# Editing a minibinder against a Roseiflexus GntR domain protein

The target is a GntR domain protein from Roseiflexus sp., and the sequence used here may represent just one domain of it.

Target sequence: MPAATQGLVQISPRRGVFVIELSIDEFREIYSIREVLEELAIQQALPHMTPAHLDYVSQINARFIQAIQDRAFATALEINQEFHLALYEPAQQPLLIDLISSLSTRSMRYRQIYVNLPNRAQQAIVDHETILAACRNWDVVAAGQAVRSHLRRTLEGVLATLKVSPESDHHPSDCS

The binding site is mostly helical. It offers a hydrophobic surface formed by Ile30, Ile33, Val36, Leu37, Leu40, Leu95, Leu96, Leu99 and Leu103. Alongside lie the acidic Asp25, Glu26, Glu29 and Glu39 and the basic Arg106 and Arg148.

Starting binder sequence: HRHRSRELRRILAEAIEIVQEAYDRLQERFEEHGDEMSDEQRRRFIESIQGVRRLLEELQRIQAQLDQ

Predicted structure:
């Protein structure tokens, strides 16, 4: 069931399901932690990457682009997660990758309410290509900055969408 | 009232441990192999160490904010 409320309380259809509460503060905190971990992850991954691995990640990105062109945005979000985790795989740091995966999955429920606007979807494609270009240039600093910028732009885009919600956007006390 | 996630605080503590370990390993490698590096390699390695230290400090600030 798509959420009717953004940044406040999500009310699910009645049928033995729970109400999932959405928090702007939690979403921001998730992204703050992701920026740090994923910058570290790409920095640790890049020295172990091969051109063949980058080709593999580029093929995932091609599927991401296709999903956006097909307007399959839920599918695109899943492929986006696949892209980032594949990118970090050469770091050979399973605990780090598991934490990133957990945070990414947790953030997806916030993003499933937010439909990527056309210009945000195109920006995500540009961001992925920037990350790959930095990796192909073996530029650890540029790759880390590209990943970080991508995450920050995603956060800002989602927050901007949530702030224009027609419902009064306040702490849960306003909604109860 | 700030909503607190027990799970997110646990993840953050684990994240701090991971980043701390990455920092310690870079420092150990520099101490063990720094004399074998060119001036350019040493400079880039020091920048990497400083970069990871900045990441650790960011997580510690997030932790402090969650703890109030």
């Amino acid at each position: 069931m798509p959420a009717a409320t953004q940044g406040l309380v999500q009310i699910s259809p009645r049928r033995g399901v729970f109400v999932i509460e959405l928090s702007i503060d939690e979403f921001r905190e998730i992204y703050s932690i992701r920026e740090v971990l994923e910058e570290l992850a790409i920095q640790q991954a890049l020295p172990h990457m091969t051109p063949a691995h980058l080709d593999y990640v580029s093929q995932i990105n091609a599927r991401f682009i296709q999903a956006i062109q097909d307007r399959a945005f839920a599918t695109a979000l899943e492929i986006n997660q696949e892209f980032h985790l594949a990118l970090y795989e050469p770091a050979q740091q399973p605990l780090l990758i598991d934490l990133i995966s957990s945070l990414s999955t947790r953030s997806m429920r916030y993003r499933q309410i937010y439909v990527n606007l056309p210009n945000r979807a195109q920006q995500a494609i540009v961001d992925h290509e920037t990350i790959l270009a930095a990796c192909r240039n073996w530029d650890v600093v540029a790759a880390g900055q590209a990943v970080r910028s991508h995450l920050r732009r995603t956060l800002e885009g989602v927050l901007a969408t949530l702030k224009v919600s027609p419902e009064s956007d306040h702490h849960p006390s306003d909604c109860s | 009232h700030r909503h607190r996630s027990r799970e997110l605080r646990r993840i953050l503590a684990e994240a701090i441990e991971i980043v701390q370990e990455a920092y310690d390993r870079l420092q150990e490698r520099f101490e063990e192999h720094g004399d074998e590096m060119s001036d350019e390699q040493r400079r880039r390695f020091i920048e990497s160490i400083q970069g990871v230290r900045r990441l650790l400090e960011e997580l510690q600030r997030i932790q402090a904010q969650l703890d109030q």

The binder has 68 residues and meets the site with two helices, preceded by a short loop. Each trial edits the template, meaning the best design so far, and is judged against it. All structures and changes in binding described here are predictions, not measurements.

## Trial 1: H1R and A15K

With H1R and A15K in the binder, predicted binding is much worse. The variant has no reliable docked position, so its contacts cannot be read. In the template, His1 makes no lasting contact, whereas Ala15 on the first helix rests against target Leu37. A long, charged lysine probably fits poorly in that hydrophobic spot, although the two edits are not separated.

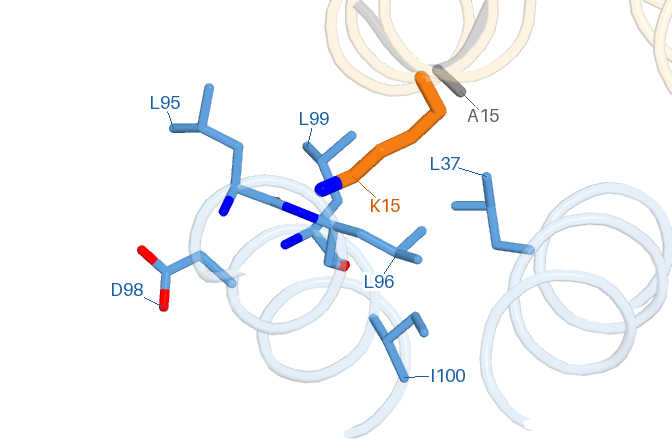
A15K, with the variant laid onto the earlier design's pose near target Leu37, Leu96 and Leu99, showing the old side chain in gray, the new one in orange and target residues in blue. Dashes in these pictures mark polar contacts in a single prediction; a bond that most other predictions lack is treated as absent in the text.

## Trial 2: R4F and L55A

According to the prediction, R4F and L55A make the binder far worse at holding the target. In the opening loop, Phe4 gains a contact with target Glu26 that Arg4 lacks. On the second helix, Leu55 spans target Val36, Glu39 and Leu40, but alanine reaches only Leu40. Binder Ala22 and Leu59 also lose contacts, despite new ones from Val19 and Ser48. The shortened side chain at position 55 is the likelier cause, though this pair cannot establish that.

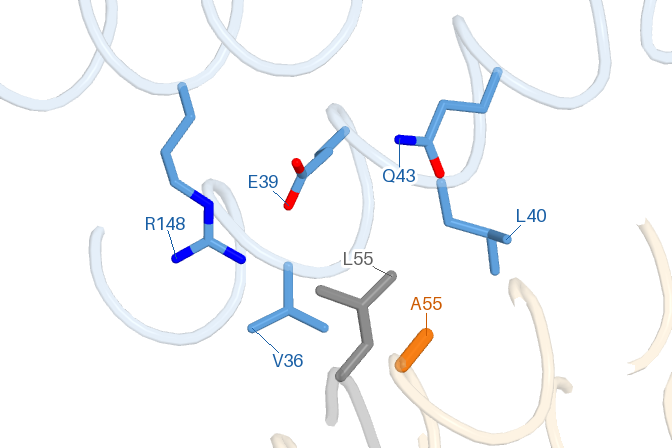
L55A beside target Val36, Glu39 and Leu40.

## Trial 3: L55A

For L55A alone, predicted binding deteriorates sharply relative to the template. Alanine again keeps target Leu40 and gives up Val36 and Glu39, while binder Glu58 comes close to the like-charged Glu39. Contacts shift along the first helix too, where Ile18 leaves target Leu99 and Ala22 leaves Leu40. This edit is therefore sufficient for a large loss, probably because a methyl group cannot fill the space that leucine occupies.

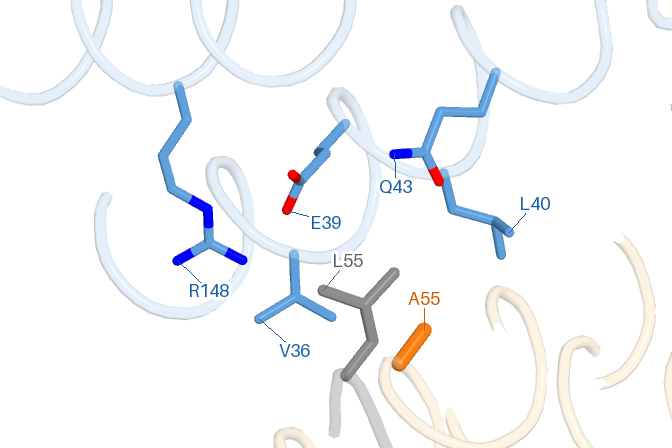
L55A on its own, with target Val36, Glu39 and Leu40.

## Trial 4: H1F and I11V

H1F and I11V together yield a binder predicted to be about equivalent to the template. Neither histidine nor phenylalanine at position 1 settles against the target. On the first helix, Ile11 touches target Leu103, and the smaller valine touches both Leu99 and Leu103, while binder Glu7 loses its contact with Arg106. Position 11 appears able to spare a carbon atom.

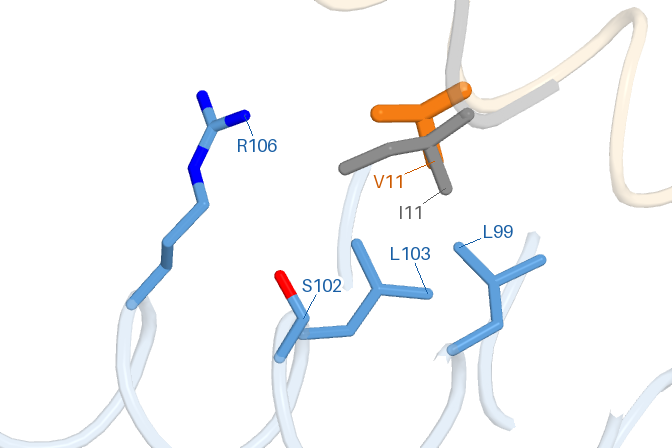
I11V near target Leu99, Leu103 and Arg106.

## Trial 5: I11D

In the model, I11D renders the binder stickier toward the target. Where isoleucine contacts only target Leu103, aspartate lies against Leu99 and Leu103 and forms a salt bridge with Arg106. Placing a charge beside leucines can be costly, but here an opposite charge is within reach. That pairing plausibly explains why aspartate helps while valine, with similar packing, brings no evident gain. I11D is carried into the template.

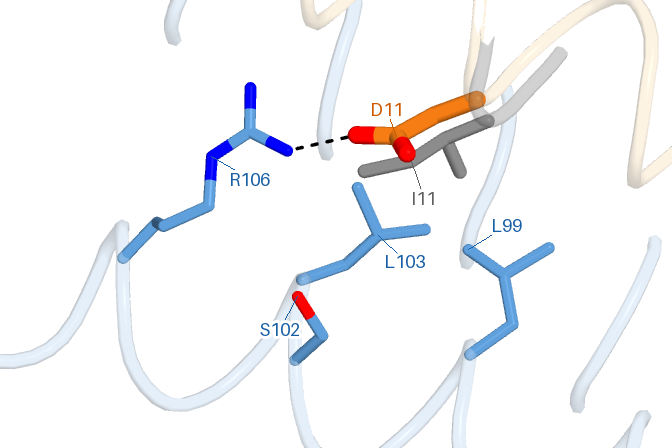
I11D among target Leu99, Leu103 and Arg106.

## Trial 6: R2K

The predicted verdict on R2K is that binding holds steady. Binder Arg2 pairs with target Glu29 in the starting design, but it has no persistent partner in the current template, and neither does lysine. The edit preserves the positive charge and leaves the template as it stands.

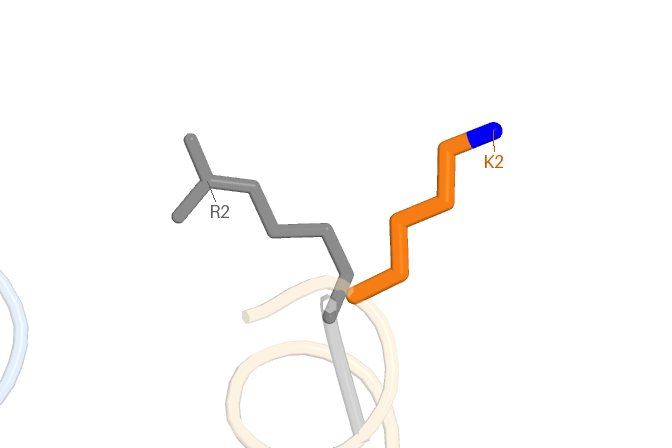
R2K, with no target residue close enough to be drawn.

## Trial 7: R29F

The prediction is that R29F makes the binder worse at holding the target. Position 29 lies on the binder's first helix, and neither arginine nor phenylalanine there makes a stable contact with the target, so the contacts do not explain the loss. An effect on the binder's own fold or overall charge is possible but unproven.

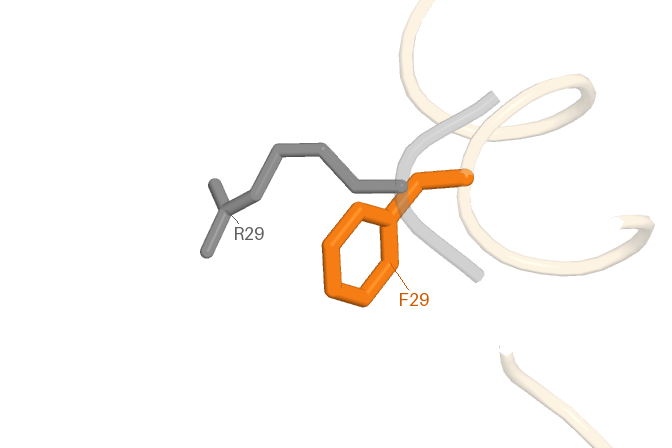
R29F, with no target residue within drawing distance.

## Trial 8: L55K

With L55K, predicted binding persists essentially unchanged. Lysine retains leucine's contacts with target Val36, Glu39 and Leu40, and adds a salt bridge to Glu39 and a hydrogen bond to Gln43. Its long hydrocarbon stem can evidently stand in for leucine, which suggests that reach is what alanine lacks. The new polar bonds bring no net gain, perhaps because they replace bonds to water. The template keeps Leu55.

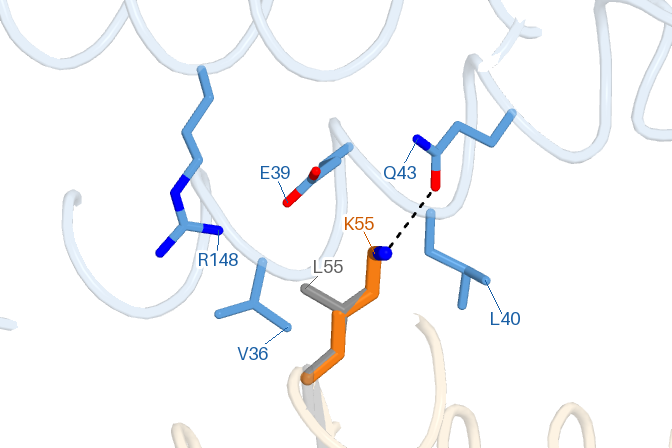
L55K beside target Val36, Glu39, Leu40 and Gln43.

## Trial 9: R4F and E14L

Applied to this binder, R4F and E14L yield a predicted tighter grip on the target. In the current template, Arg4 forms a salt bridge with target Glu26 and a hydrogen bond to the backbone of Glu21. Phenylalanine trades these for packing across Asp25, Glu26 and Glu29, whose carbon atoms can support a ring. Nearby, binder Arg2 gains a salt bridge with Asp25 and the backbone of Ser5 bonds to Glu26, although Leu8 loses its contact with Glu29.

On the first helix, Leu14 touches target Leu99 just as Glu14 does, but offers that hydrophobic neighbour a nonpolar partner. Either edit, or both, could account for the improvement. Both join I11D in the template.

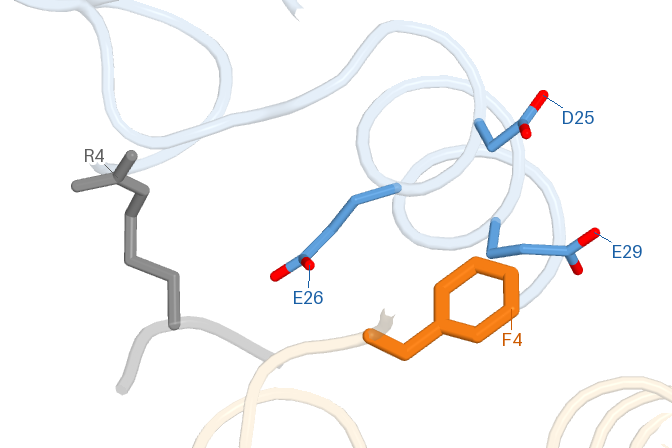
R4F beside target Asp25, Glu26 and Glu29, with the old binder laid onto the new pose.

## Trial 10: L55A

On the updated template, L55A leaves the binder predicted to be less sticky toward the target. Contacts from position 55 to target Val36 and Glu39 disappear once more. Binder Leu59 shifts from Ile33 to Leu37, Val19 replaces Ala22 against Leu40, and Glu58 approaches Glu39. The edits adopted on the loop and first helix do not appear to remove the need for a long side chain here.

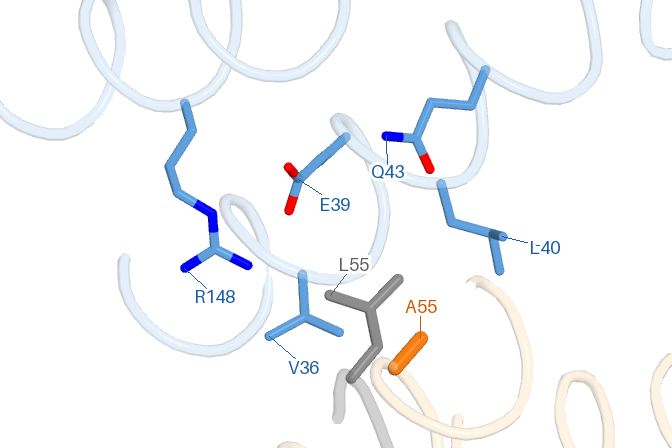
L55A in the updated template, near target Val36, Glu39 and Leu40.

## Trial 11: R2K

With R2K in the binder, the computed verdict is steady binding. This time Arg2 has a salt bridge to lose, with target Asp25. Lysine stays against Asp25 without forming that bridge, which suggests that the ion pair contributes little. The template retains arginine.

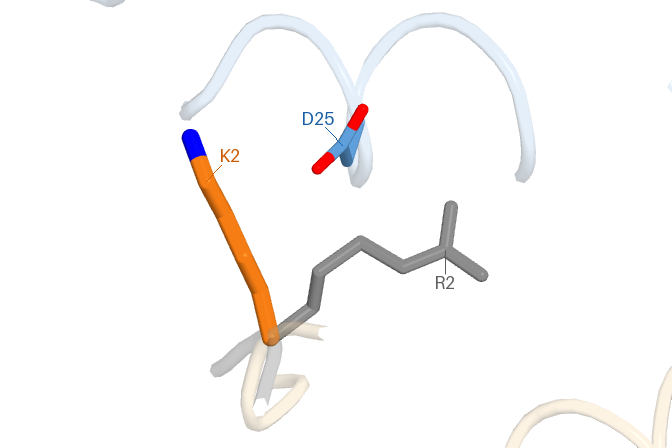
R2K next to target Asp25.

## Trial 12: F30Y and Q65E

According to the model, F30Y and Q65E make the binder no better or worse at holding the target. Position 30 on the first helix has no regular contact with either ring. Near the end of the second helix, Gln65 only grazes target Glu29, and glutamate puts a like charge beside it. Any repulsion seems small, perhaps because water screens it at the edge of the interface.

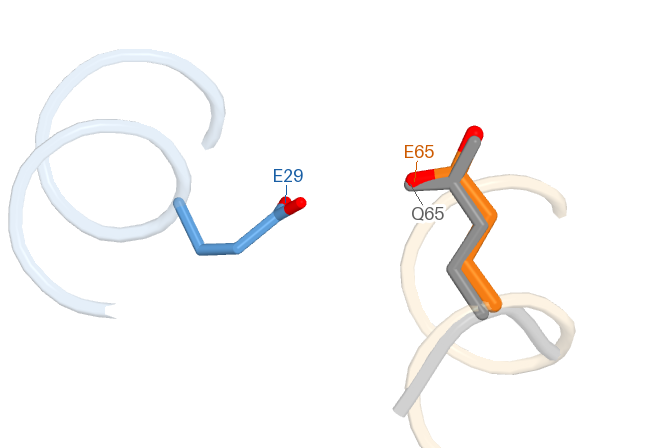
Q65E near target Glu29.

## Trial 13: A15Q and E58H

For A15Q with E58H, predicted binding deteriorates greatly, and the variant cannot be placed on the target with confidence. In the template, Ala15 sits against target Leu37, while Glu58 on the second helix touches Val36 and forms a salt bridge with Arg148. Glutamine may crowd the first site, and histidine removes the negative charge from the second. Both variants that enlarge Ala15 lack a dependable pose, which points toward crowding, but each includes another edit.

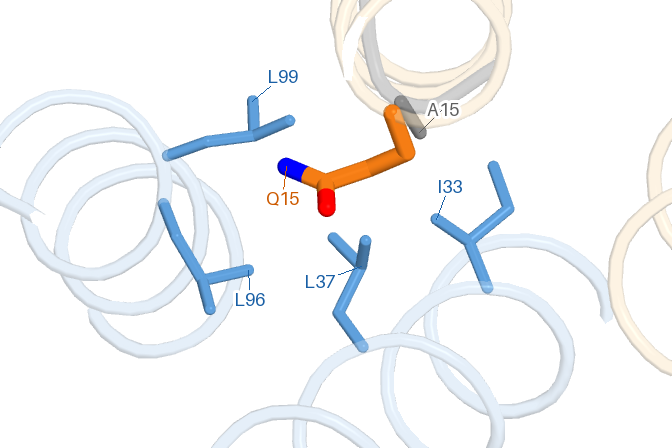
A15Q near target Ile33, Leu37, Leu96 and Leu99, with the variant laid onto the earlier design's pose.

## Trial 14: R44Q

R44Q yields a binder expected to hold the target about as well as the template does. Neither arginine nor glutamine at this position on the second helix engages the target. Both suit a helical surface, and the positive charge appears dispensable here.

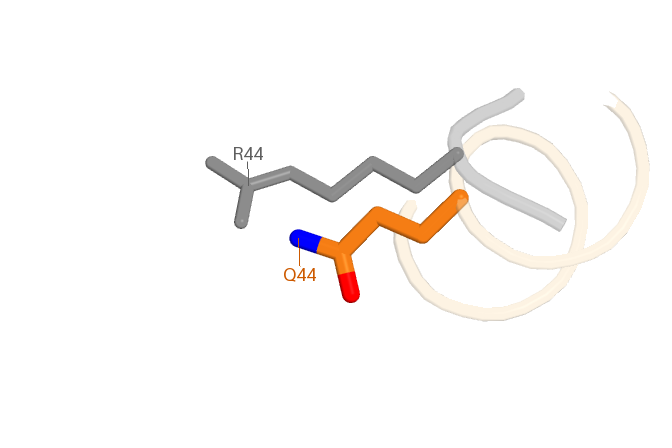
R44Q, with no target residue near enough to appear.

## Trial 15: G51F and Q65E

G51F and Q65E render the binder neither more nor less sticky in the prediction. Gly51 on the second helix makes no sustained contact, whereas phenylalanine reaches target Glu39 and Gln43. Glu65 again lies near target Glu29, and binder Arg2 loses its salt bridge with Asp25. The ring finds room, but its polar neighbours may offer little reward, or the other changes may mask a gain.

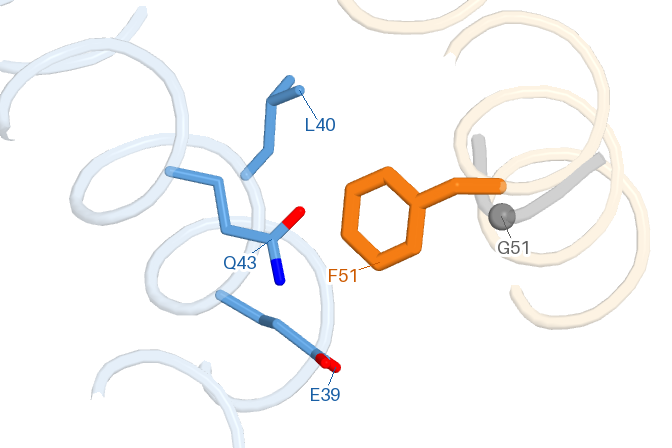
G51F beside target Glu39, Leu40 and Gln43.

## Trial 16: Q65E

The verdict on Q65E alone is little change in predicted binding. A glancing contact with target Glu29 again becomes a close approach of like charges, and the bridge from binder Arg2 to target Asp25 is lost. Since these changes cost so little, they are unlikely to conceal a substantial benefit from F30Y or G51F.

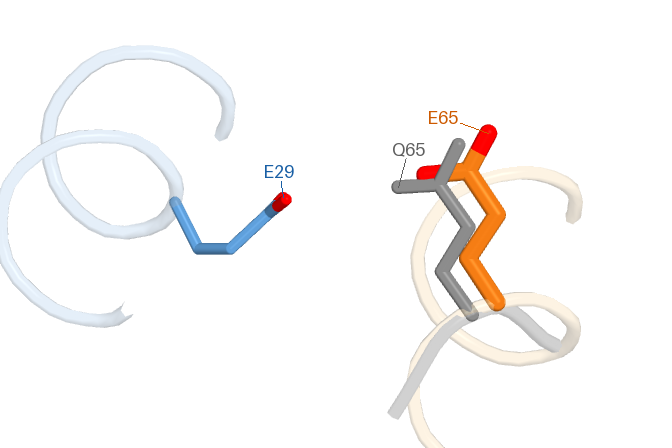
Q65E on its own, beside target Glu29.

## Trial 17: R54H

By the prediction, R54H makes the binder neither better nor worse at holding the target. Arg54 on the second helix forms a salt bridge with target Glu39 but also lies near the like-charged Arg148. Histidine has neither interaction, so the lost attraction and relieved repulsion may cancel. The bridge from binder Arg2 to target Asp25 also disappears.

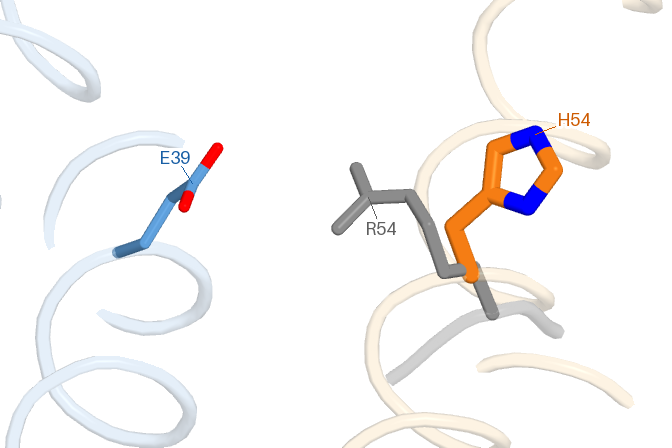
R54H near target Glu39.

## Trial 18: I62T

With I62T, computed binding stays about level with the template. Ile62, late in the second helix, rests on target Ser32 and Ile33, while the smaller, more polar threonine merely brushes Glu29 and Ser32. This packing appears to matter less than that at position 55, and the edit is not adopted.

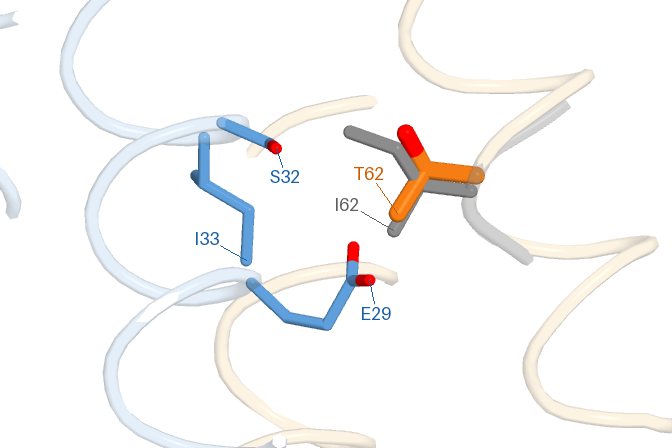
I62T beside target Glu29, Ser32 and Ile33.

## The resulting design

The best design overall is the template from trial 9. It carries R4F, I11D and E14L, has a confidently modelled interface, and is predicted to bind better than the starting design.

Final binder sequence: HRHFSRELRRDLALAIEIVQEAYDRLQERFEEHGDEMSDEQRRRFIESIQGVRRLLEELQRIQAQLDQ

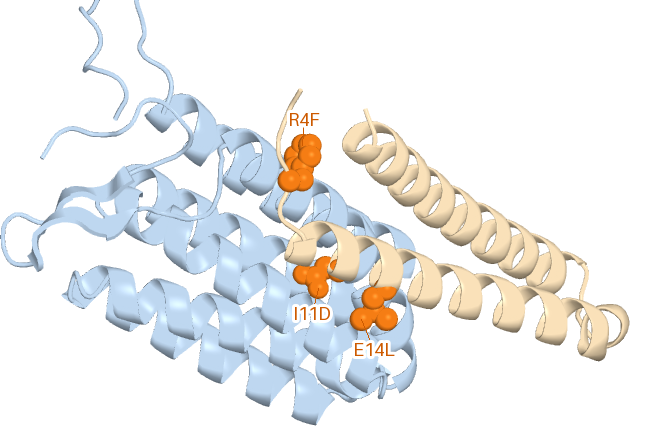
The whole final complex, with the target in pale blue, the binder in pale orange and the side chains that differ from the start as orange spheres.

## What the target wants from a binder

The predictions favor two helices covering the target's hydrophobic surface. Binder position 55 needs a side chain long enough to span target Val36, Glu39 and Leu40: leucine or lysine serves, and alanine should be avoided. Position 15, against Leu37, is safest kept small, though that evidence comes from paired edits. Binder Leu8, Leu12, Ile18, Ala22 and Leu59 supply further nonpolar packing but are not tested directly.

The clearest modelled gain from a single edit is aspartate at position 11, where it pairs with target Arg106. Phenylalanine at position 4, over the acidic patch, and leucine at position 14, against Leu99, are favored as a pair. It is prudent to keep Glu58 opposite target Arg148, and to avoid phenylalanine in place of binder Arg29, although the latter has no contact to explain it.

Positions 2, 44, 51, 54, 62 and 65 tolerate the substitutions tried. Extra contacts alone do not ensure better predicted binding, so the priority is to preserve the central packing and then match the chemistry around it.